The binder covers a patch of β-strands and neighbouring loops on a clan AA aspartic protease from Thermoproteota, a surface with a hydrophobic centre and a charged rim. The binder is a nanobody, and both chains are numbered sequentially, without an antibody scheme. All structures here are predicted, and every binding outcome is inferred from them rather than measured.

Target sequence: MGHVYAPVKLYHGEKSLEVKALVDTGATTLVLPRSVAEELGLRVLGKMDVELADGTVKKVDYSIVEVELSGRRAPVLVAIVERGEVCVGVEALERLGLAVDPATGSIYSTRRFVTRL

Starting nanobody: QVQLVESGGGLVQPGGSLRLSCAASRSLFEIVGLGWYRQAPGKERESVASHSIGGYTYYADSVKGRFTISRDNAKNTVYLQMNSLKPEDTAVYYCTTFDDLLLTFSWGQGTQVTVSS

The predicted pose of the binder on its target:
Amino acid sequence: MGHVYAPVKLYHGEKSLEVKALVDTGATTLVLPRSVAEELGLRVLGKMDVELADGTVKKVDYSIVEVELSGRRAPVLVAIVERGEVCVGVEALERLGLAVDPATGSIYSTRRFVTRL
Amino acid sequence: QVQLVESGGGLVQPGGSLRLSCAASRSLFEIVGLGWYRQAPGKERESVASHSIGGYTYYADSVKGRFTISRDNAKNTVYLQMNSLKPEDTAVYYCTTFDDLLLTFSWGQGTQVTVSS
């Protein structure tokens, strides 16, 4: 599969950062390398389990960051890893009301922000 | 999952004030992803005010100086004081917060604010 990248703005407090993020529908959440999380001043809120491609489970730090993509902005759960690129997973896209067209890699609106009750 | 109930919306004349309340179904630790969003008909949802970790407060430029976010931890309630209301403030207002037990975000059902003569 080809790689799809999108410009993403990240906000925490008065800080913001624009990055090119890999759009990865195989990932669940937003993933940041620790250097990006530290640049934004994100506070680690706890640990979460993530399942790697080989089926092993790893505990990583998590936080919350506000994400803006395609004119949509919302707070999203972020997993913090030691190295790598910023990834936007499916849960982060759903928080924004967005999806990826698998044929073209284009991001499109599927719905408004809808509260789950 | 934490339940959020907004109240305090209504019809108000330009220049008037409203105070929105958002009651949470359980005590939430300090303030993760806490914010107010609004959505006007035909427009995308936008962040109006939020607290970030560490006590930083964000306000959209369109509401700075007119709106104030606050909270009462004893009542598990978040407020949005809206002064000097304008017709362009007409929207459904939503509160949101992170549920640290389920590692997910909750949104309220929304409360309508209408500013007209």

Initially, Phe98 and Phe105 of the binder's CDR3 together cover target Tyr62, Ile64 and Pro75 to Leu77. At the rim, binder Ser50 hydrogen-bonds to target Glu66, and framework Glu44 forms a salt bridge with target Arg72. Each variant is made from the current lead, the best design so far.

## Variant 1: F29Y, G33E, S52N

Next to the starting design, the F29Y/G33E/S52N variant is predicted to bind worse. Of the original residues, only Ser52 reaches the target, grazing its Gly13. The variant has no reliable pose, so contacts cannot explain the loss.

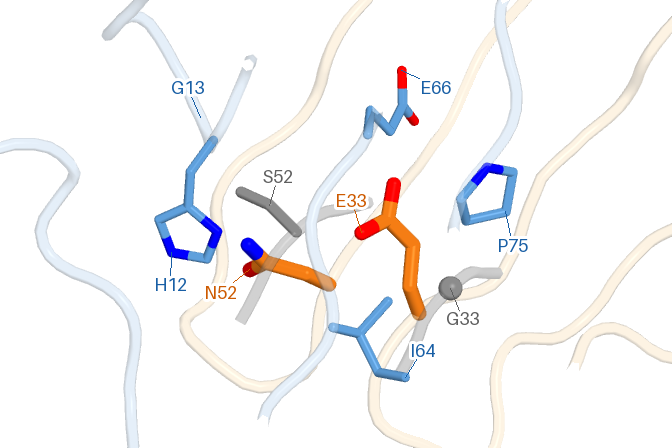
S52N and G33E on the earlier pose near target His12, Gly13 and Glu66, with old side chains gray, new ones orange and target residues blue. Each close-up shows one of several predicted models, with close polar atoms joined by dashes; the text follows the consensus of the predictions, so the two can differ.

## Variant 2: I53Y, F105L

The model indicates that I53Y with F105L weakens the interface. Beforehand, binder Ile53 rests on target Arg43 and Leu45, and binder Phe105 spans the hydrophobic centre. The variant cannot be placed confidently, though leucine may cover that centre less well than a ring.

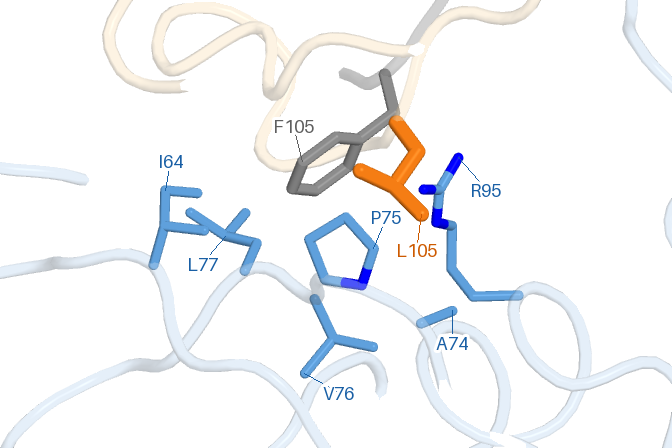
F105L on the earlier pose, near target Ile64, Pro75 and Leu77.

## Variant 3: G33Y, G55E

The binder with G33Y and G55E is expected to bind more avidly than the current lead. Where glycine makes no lasting contact, Tyr33 in CDR1 lies against target Ile64 and Pro75 and hydrogen-bonds to target Glu66. A ring tipped with a hydroxyl plausibly suits this boundary between nonpolar and charged surface. Binder Glu55 makes no steady contact, while Thr104 gains a hydrogen bond to target Arg95. Both edits are carried forward.

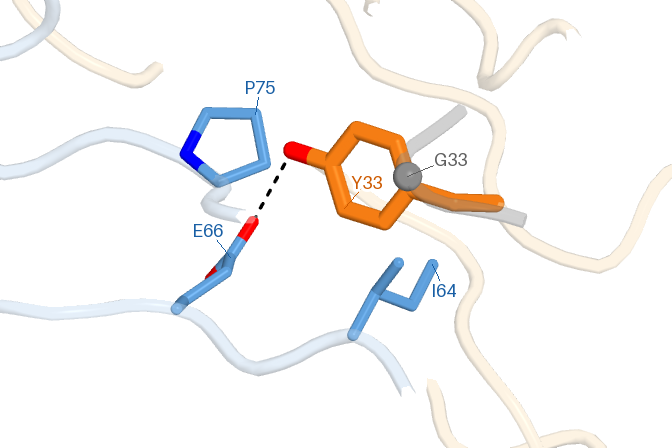
G33Y beside target Ile64, Glu66 and Pro75.

## Variant 4: I53G, Y58F, L102T

If the binder acquires I53G, Y58F and L102T, the complex is predicted to be about as stable as before. Position 53 still only brushes target Arg43, and position 102 stays free. Phe58 sits closer against target Arg73, perhaps offsetting the lost bond from binder Thr104 to target Arg95. The edits are not kept.

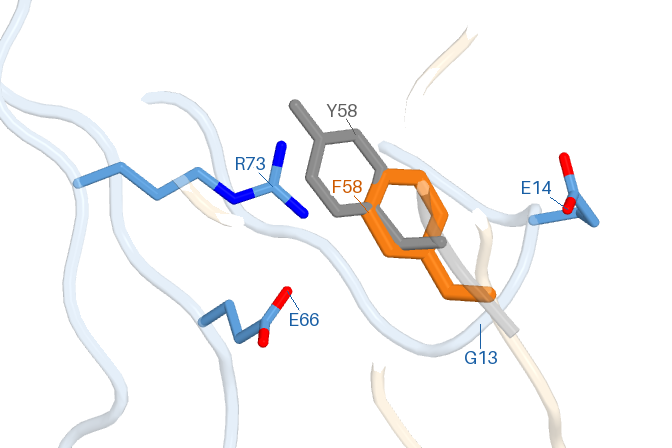
Y58F with target Gly13, Glu14, Glu66 and Arg73.

## Variant 5: V32I, S52I

For the V32I/S52I variant, predicted binding improves. Ile32 keeps valine's contact with target Leu45, and Ile52 just reaches target His12 and Arg43. The benefit may be indirect, since the backbone of binder Ile53 now hydrogen-bonds to target Arg43 and binder Leu103 meets target Met48. Both edits join the current lead.

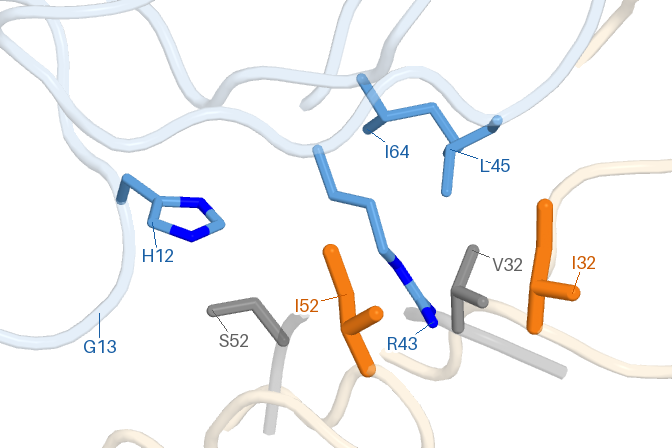
V32I and S52I near target His12, Arg43 and Leu45.

## Variant 6: I52Y, Y56D, T104E

For the I52Y/Y56D/T104E variant, computed affinity rises relative to the current lead. Tyr52 settles against target His12 and Ile64, extending CDR2 onto the hydrophobic centre. Asp56 gives up contact with target His12 and Gly13, and Glu104 loses the bond to target Arg95. Binder Tyr58 shifts from target Arg73 to Glu14, and binder Leu103 leaves target Met48. The new ring may outweigh these losses, but its effect is not isolated. All three edits are carried forward.

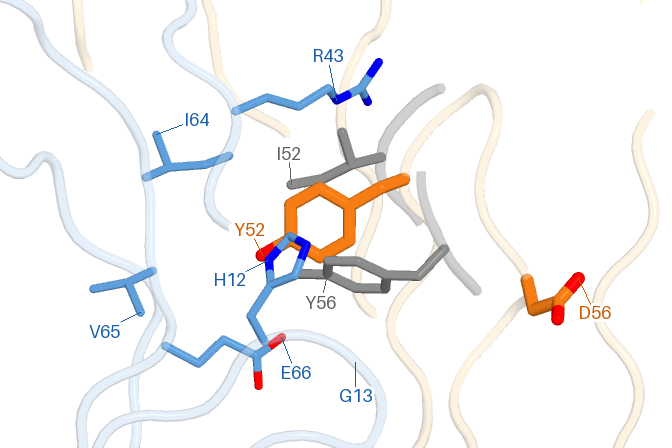
I52Y and Y56D near target His12, Gly13 and Ile64.

## Variant 7: Y52I, D100R

Next to the current lead, the Y52I/D100R variant is predicted to bind about equally well. Ile52 trades target His12 and Ile64 for Leu45, and position 100 skims target Tyr62 with either charge. Added CDR3 packing against target Met48 and Leu77 may balance the approach of binder Asp61 to the like-charged target Glu14. Neither edit is kept.

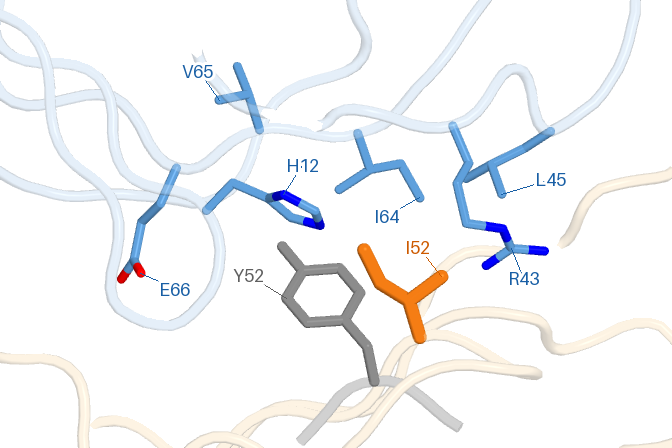
Y52I among target His12, Leu45 and Ile64.

## Variant 8: Y33K, D100V

According to the model, Y33K with D100V greatly weakens the interface. No dependable pose emerges. Because binder Asp100 hardly engages the target, the likelier cause is removal of the Tyr33 ring from target Ile64 and Pro75, a nonpolar spot ill suited to lysine.

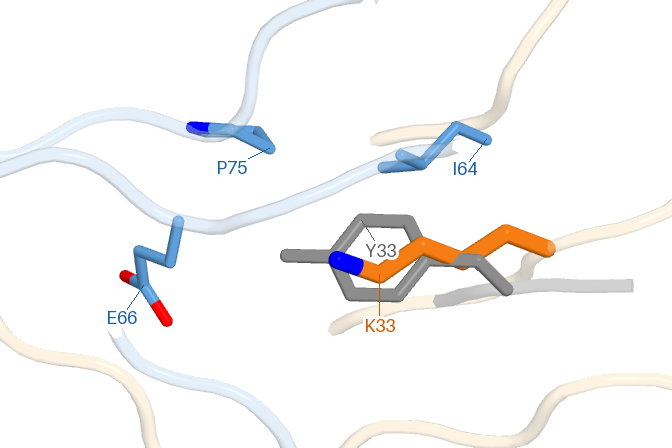
Y33K beside target Ile64, Glu66 and Pro75.

## Variant 9: S50G, Y52R, Y58E

The binder with S50G, Y52R and Y58E is expected to bind less avidly than the current lead. Gly50 lacks the hydroxyl that bonds to target Glu66. Arg52 keeps target His12 but swaps packing against target Ile64 for a hydrogen bond to its backbone. Glu58 retains target Gly13 and loses Glu14, possibly through charge repulsion. Any of these could contribute.

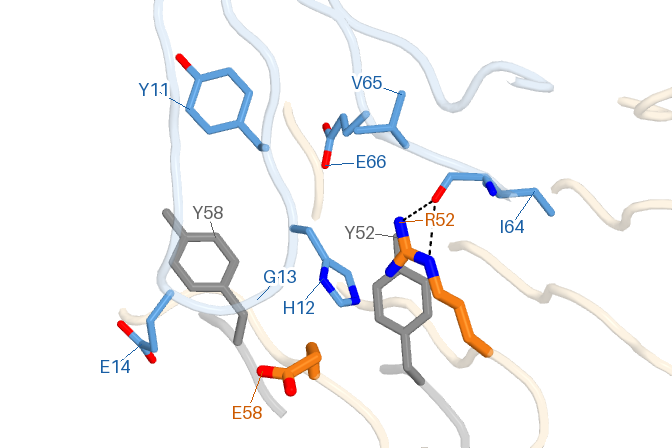
Y52R and Y58E near target His12, Glu14 and Ile64.

## Variant 10: Y52R, D100L

If the binder acquires Y52R and D100L, the modelled complex becomes much less stable. Arg52 again exchanges packing on target Ile64 for a bond to its backbone, suggesting that this pocket prefers nonpolar cover. Leu100 remains marginal, and binder Arg45 gains a bond to the backbone of target Arg73. These contacts do not explain so large a loss.

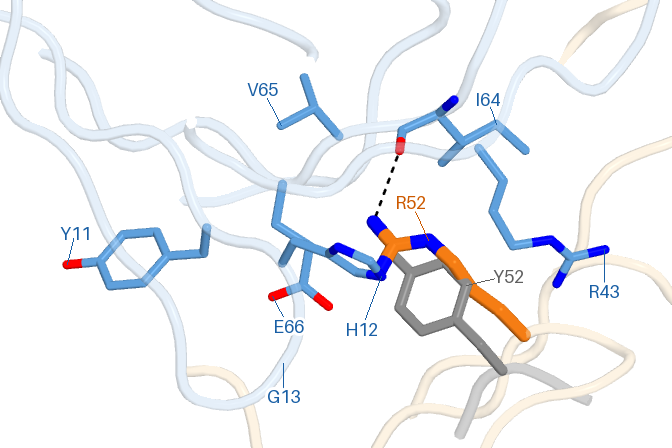
Y52R with target His12, Arg43 and Ile64.

## Variant 11: Y52I, D100R, L101R

For the Y52I/D100R/L101R variant, predicted binding persists roughly unchanged. Ile52 again moves to target Leu45, and position 101 makes no lasting contact as leucine or arginine, which probably explains its tolerance. Several rim contacts disappear, including the bond from binder Ser50 to target Glu66, while binder Phe105 gains target Leu77. The current lead stands.

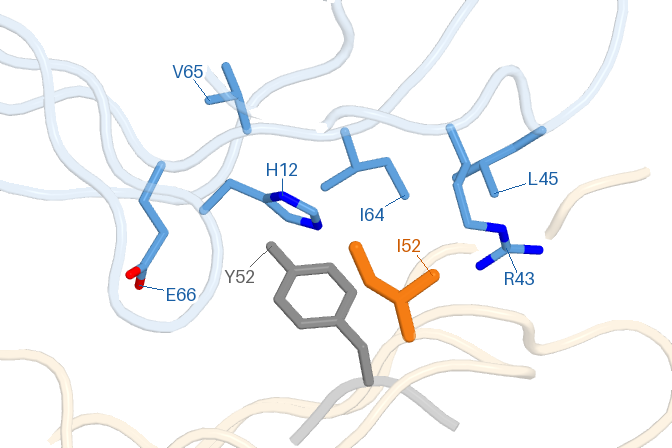
Y52I near target His12, Leu45 and Glu66.

## Variant 12: S50D, F105V

For the S50D/F105V variant, computed affinity falls steeply. Asp50 puts a negative charge beside target Glu66, where serine offered a hydrogen bond. The small Val105 keeps target Pro75 and gains a backbone bond to target Arg95, but no longer reaches target Ile64 or Val76. Both repulsion and lost packing are plausible causes.

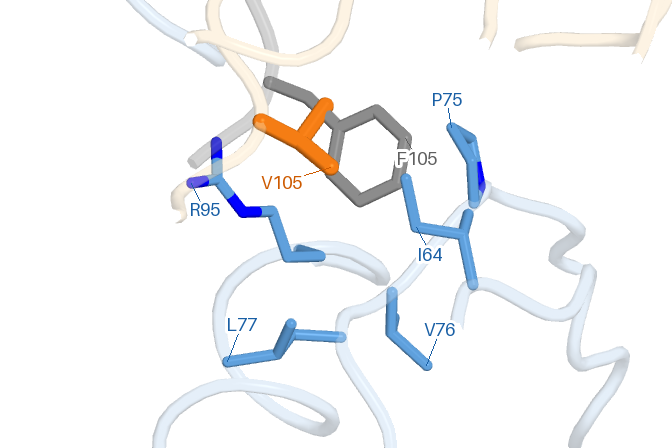
F105V with target Ile64, Pro75, Val76 and Arg95.

## Variant 13: Y33R, F105D

Next to the current lead, the Y33R/F105D variant is predicted to bind far worse. Both rings that share target Ile64 and Pro75 become charged side chains, and no credible pose remains. Burying charges on this surface is presumably costly, because they must shed water to do so.

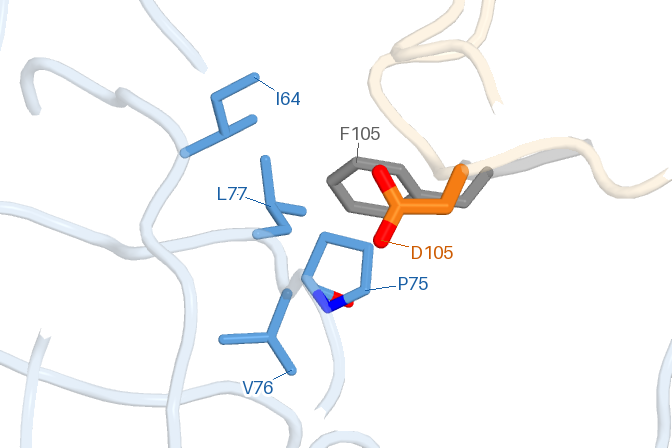
F105D on the earlier pose, beside target Ile64, Pro75 and Val76.

## Variant 14: I53K, F98Y, F105W

The model indicates that I53K, F98Y and F105W together weaken the interface severely. The backbone bond to target Arg43 passes from binder position 53 to Gly54. Binder Tyr98 and Leu103 both lose target Tyr62, although Trp105 adds target Leu77 and Arg95. Larger rings may disturb the seating of CDR3 even while one of them touches more surface.

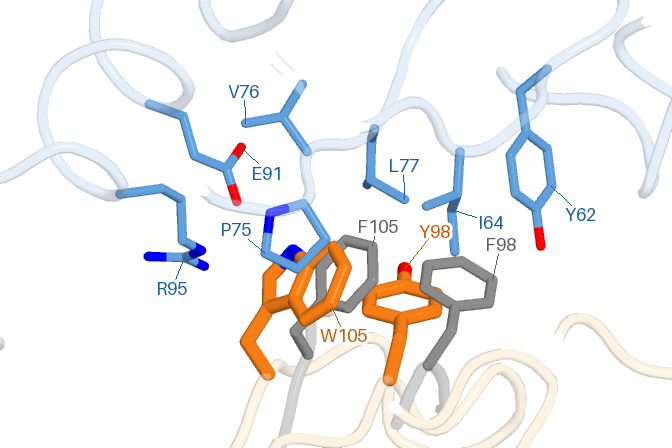
F105W and F98Y near target Tyr62, Ile64, Leu77 and Arg95.

## Variant 15: L28I, Y58F

The binder with L28I and Y58F is expected to bind about as avidly as the current lead. Position 28 stays out of contact, and Phe58 lies on target Gly13 and Glu14 just as tyrosine does, so the hydroxyl appears dispensable. Neither edit is retained.

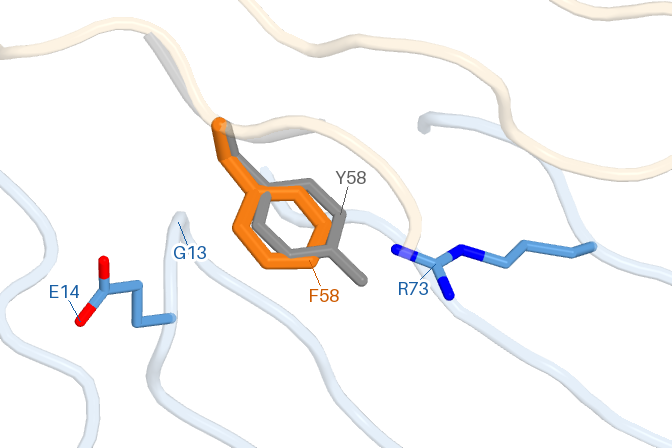
Y58F beside target Gly13, Glu14 and Arg73.

## Variant 16: Y58G, F98R

If the binder acquires Y58G and F98R, the complex is predicted to be far less stable. Gly58 abandons target Gly13 and Glu14, while Arg98 keeps target Leu77 but loses Tyr62 and Ile64. The salt bridge from binder Glu44 to target Arg72 also breaks. Removing two separate aromatic supports seems to loosen the interface broadly.

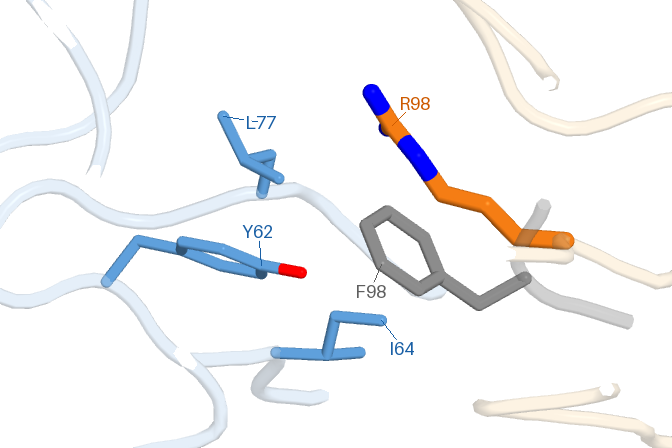
F98R with target Tyr62, Ile64 and Leu77.

## Variant 17: L103I, F105M

For the L103I/F105M variant, predicted binding deteriorates sharply. Ile103 keeps target Tyr62 and adds Met48 and Leu77, while Met105 holds target Ile64 and Pro75 but loses Val76. A flexible chain may substitute poorly for a rigid ring, although the contacts alone do not account for the size of the drop.

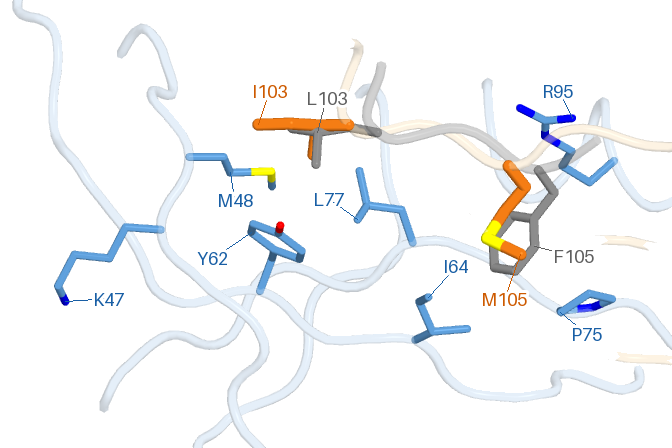
F105M and L103I near target Met48, Tyr62, Ile64 and Pro75.

## Variant 18: Y33E, I53T, F105Y

For the Y33E/I53T/F105Y variant, computed affinity falls far below that of the current lead. Without a trustworthy pose, the fate of the backbone bond from position 53 to target Arg43 is unknown. Glu33 could be repelled by target Glu66, and Tyr105 would bring a hydroxyl towards the nonpolar centre.

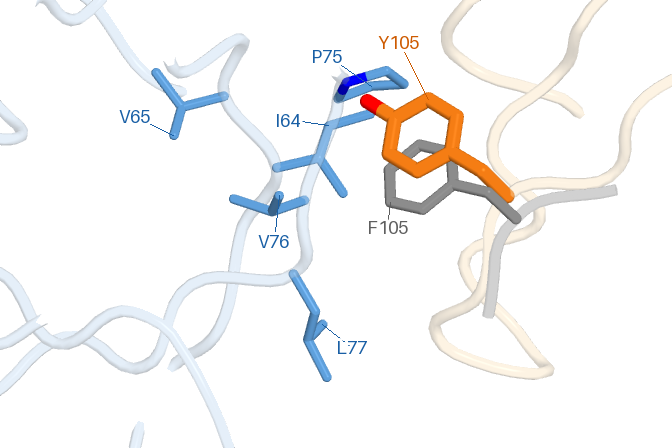
F105Y on the earlier pose, near target Ile64, Pro75 and Val76.

## Variant 19: Y33T, T96R, L103I

Next to the current lead, the Y33T/T96R/L103I variant is predicted to bind much worse. Its placement is uncertain. Threonine is probably too short to replace the ring on target Ile64 and Pro75, and Arg96 may crowd that proline, which Thr96 only grazes. Any effect of Ile103 at target Tyr62 cannot be separated out.

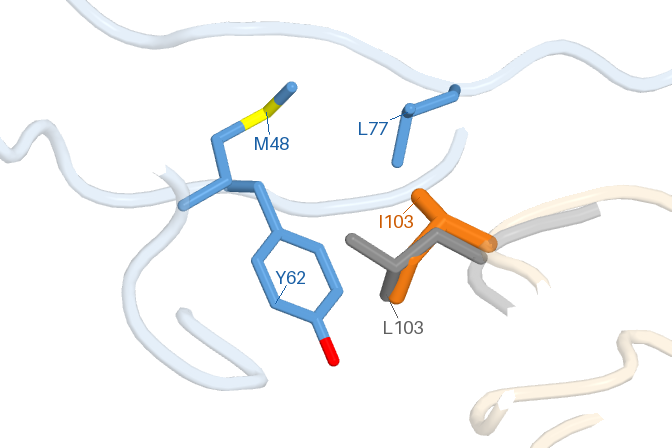
L103I on the earlier pose, with target Met48, Tyr62 and Leu77.

## The resulting design and the target's preferences

The best design overall is variant 6, which differs from the start by V32I, G33Y, S52Y, G55E, Y56D and T104E. It is predicted to bind far better than the starting nanobody, and its interface is modelled with moderate confidence.

Final nanobody: QVQLVESGGGLVQPGGSLRLSCAASRSLFEIIYLGWYRQAPGKERESVASHYIGEDTYYADSVKGRFTISRDNAKNTVYLQMNSLKPEDTAVYYCTTFDDLLLEFSWGQGTQVTVSS

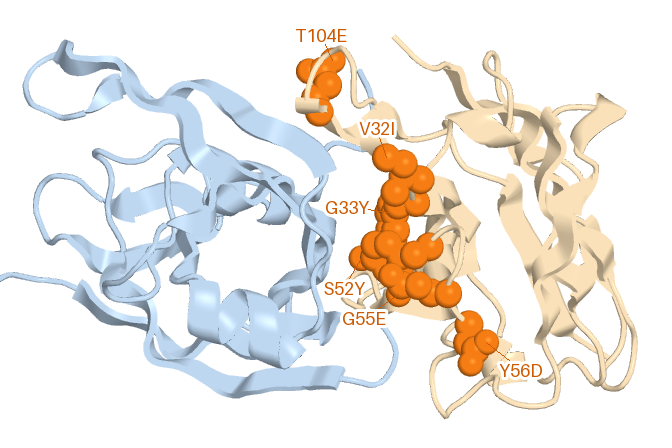
The final complex, with the target pale blue, the binder pale orange and side chains that differ from the start as orange spheres.

The predictions favor a cluster of aromatic side chains over the patch around target Ile64 and Pro75: tyrosine at binder position 33 and phenylalanine at 98 and 105. Fit seems to matter beyond hydrophobicity, since every variant replacing Phe105 fares worse, even with another ring. Binder position 52 accepts tyrosine or isoleucine, and 58 accepts tyrosine or phenylalanine. Around this core, the final model pairs binder Glu44, Glu55 and Lys64 with target Arg72, Arg43 and Glu14 respectively, while binder Tyr37 and Ser50 hydrogen-bond to target Glu66.

The predictions disfavor charge at binder positions 33, 98 and 105, arginine at 52, loss of the ring at 33 or 58, and an acid at 50 facing target Glu66. Peripheral positions such as 28 and 101 appear more tolerant. Because every variant combines edits, these preferences are inferences from the series as a whole.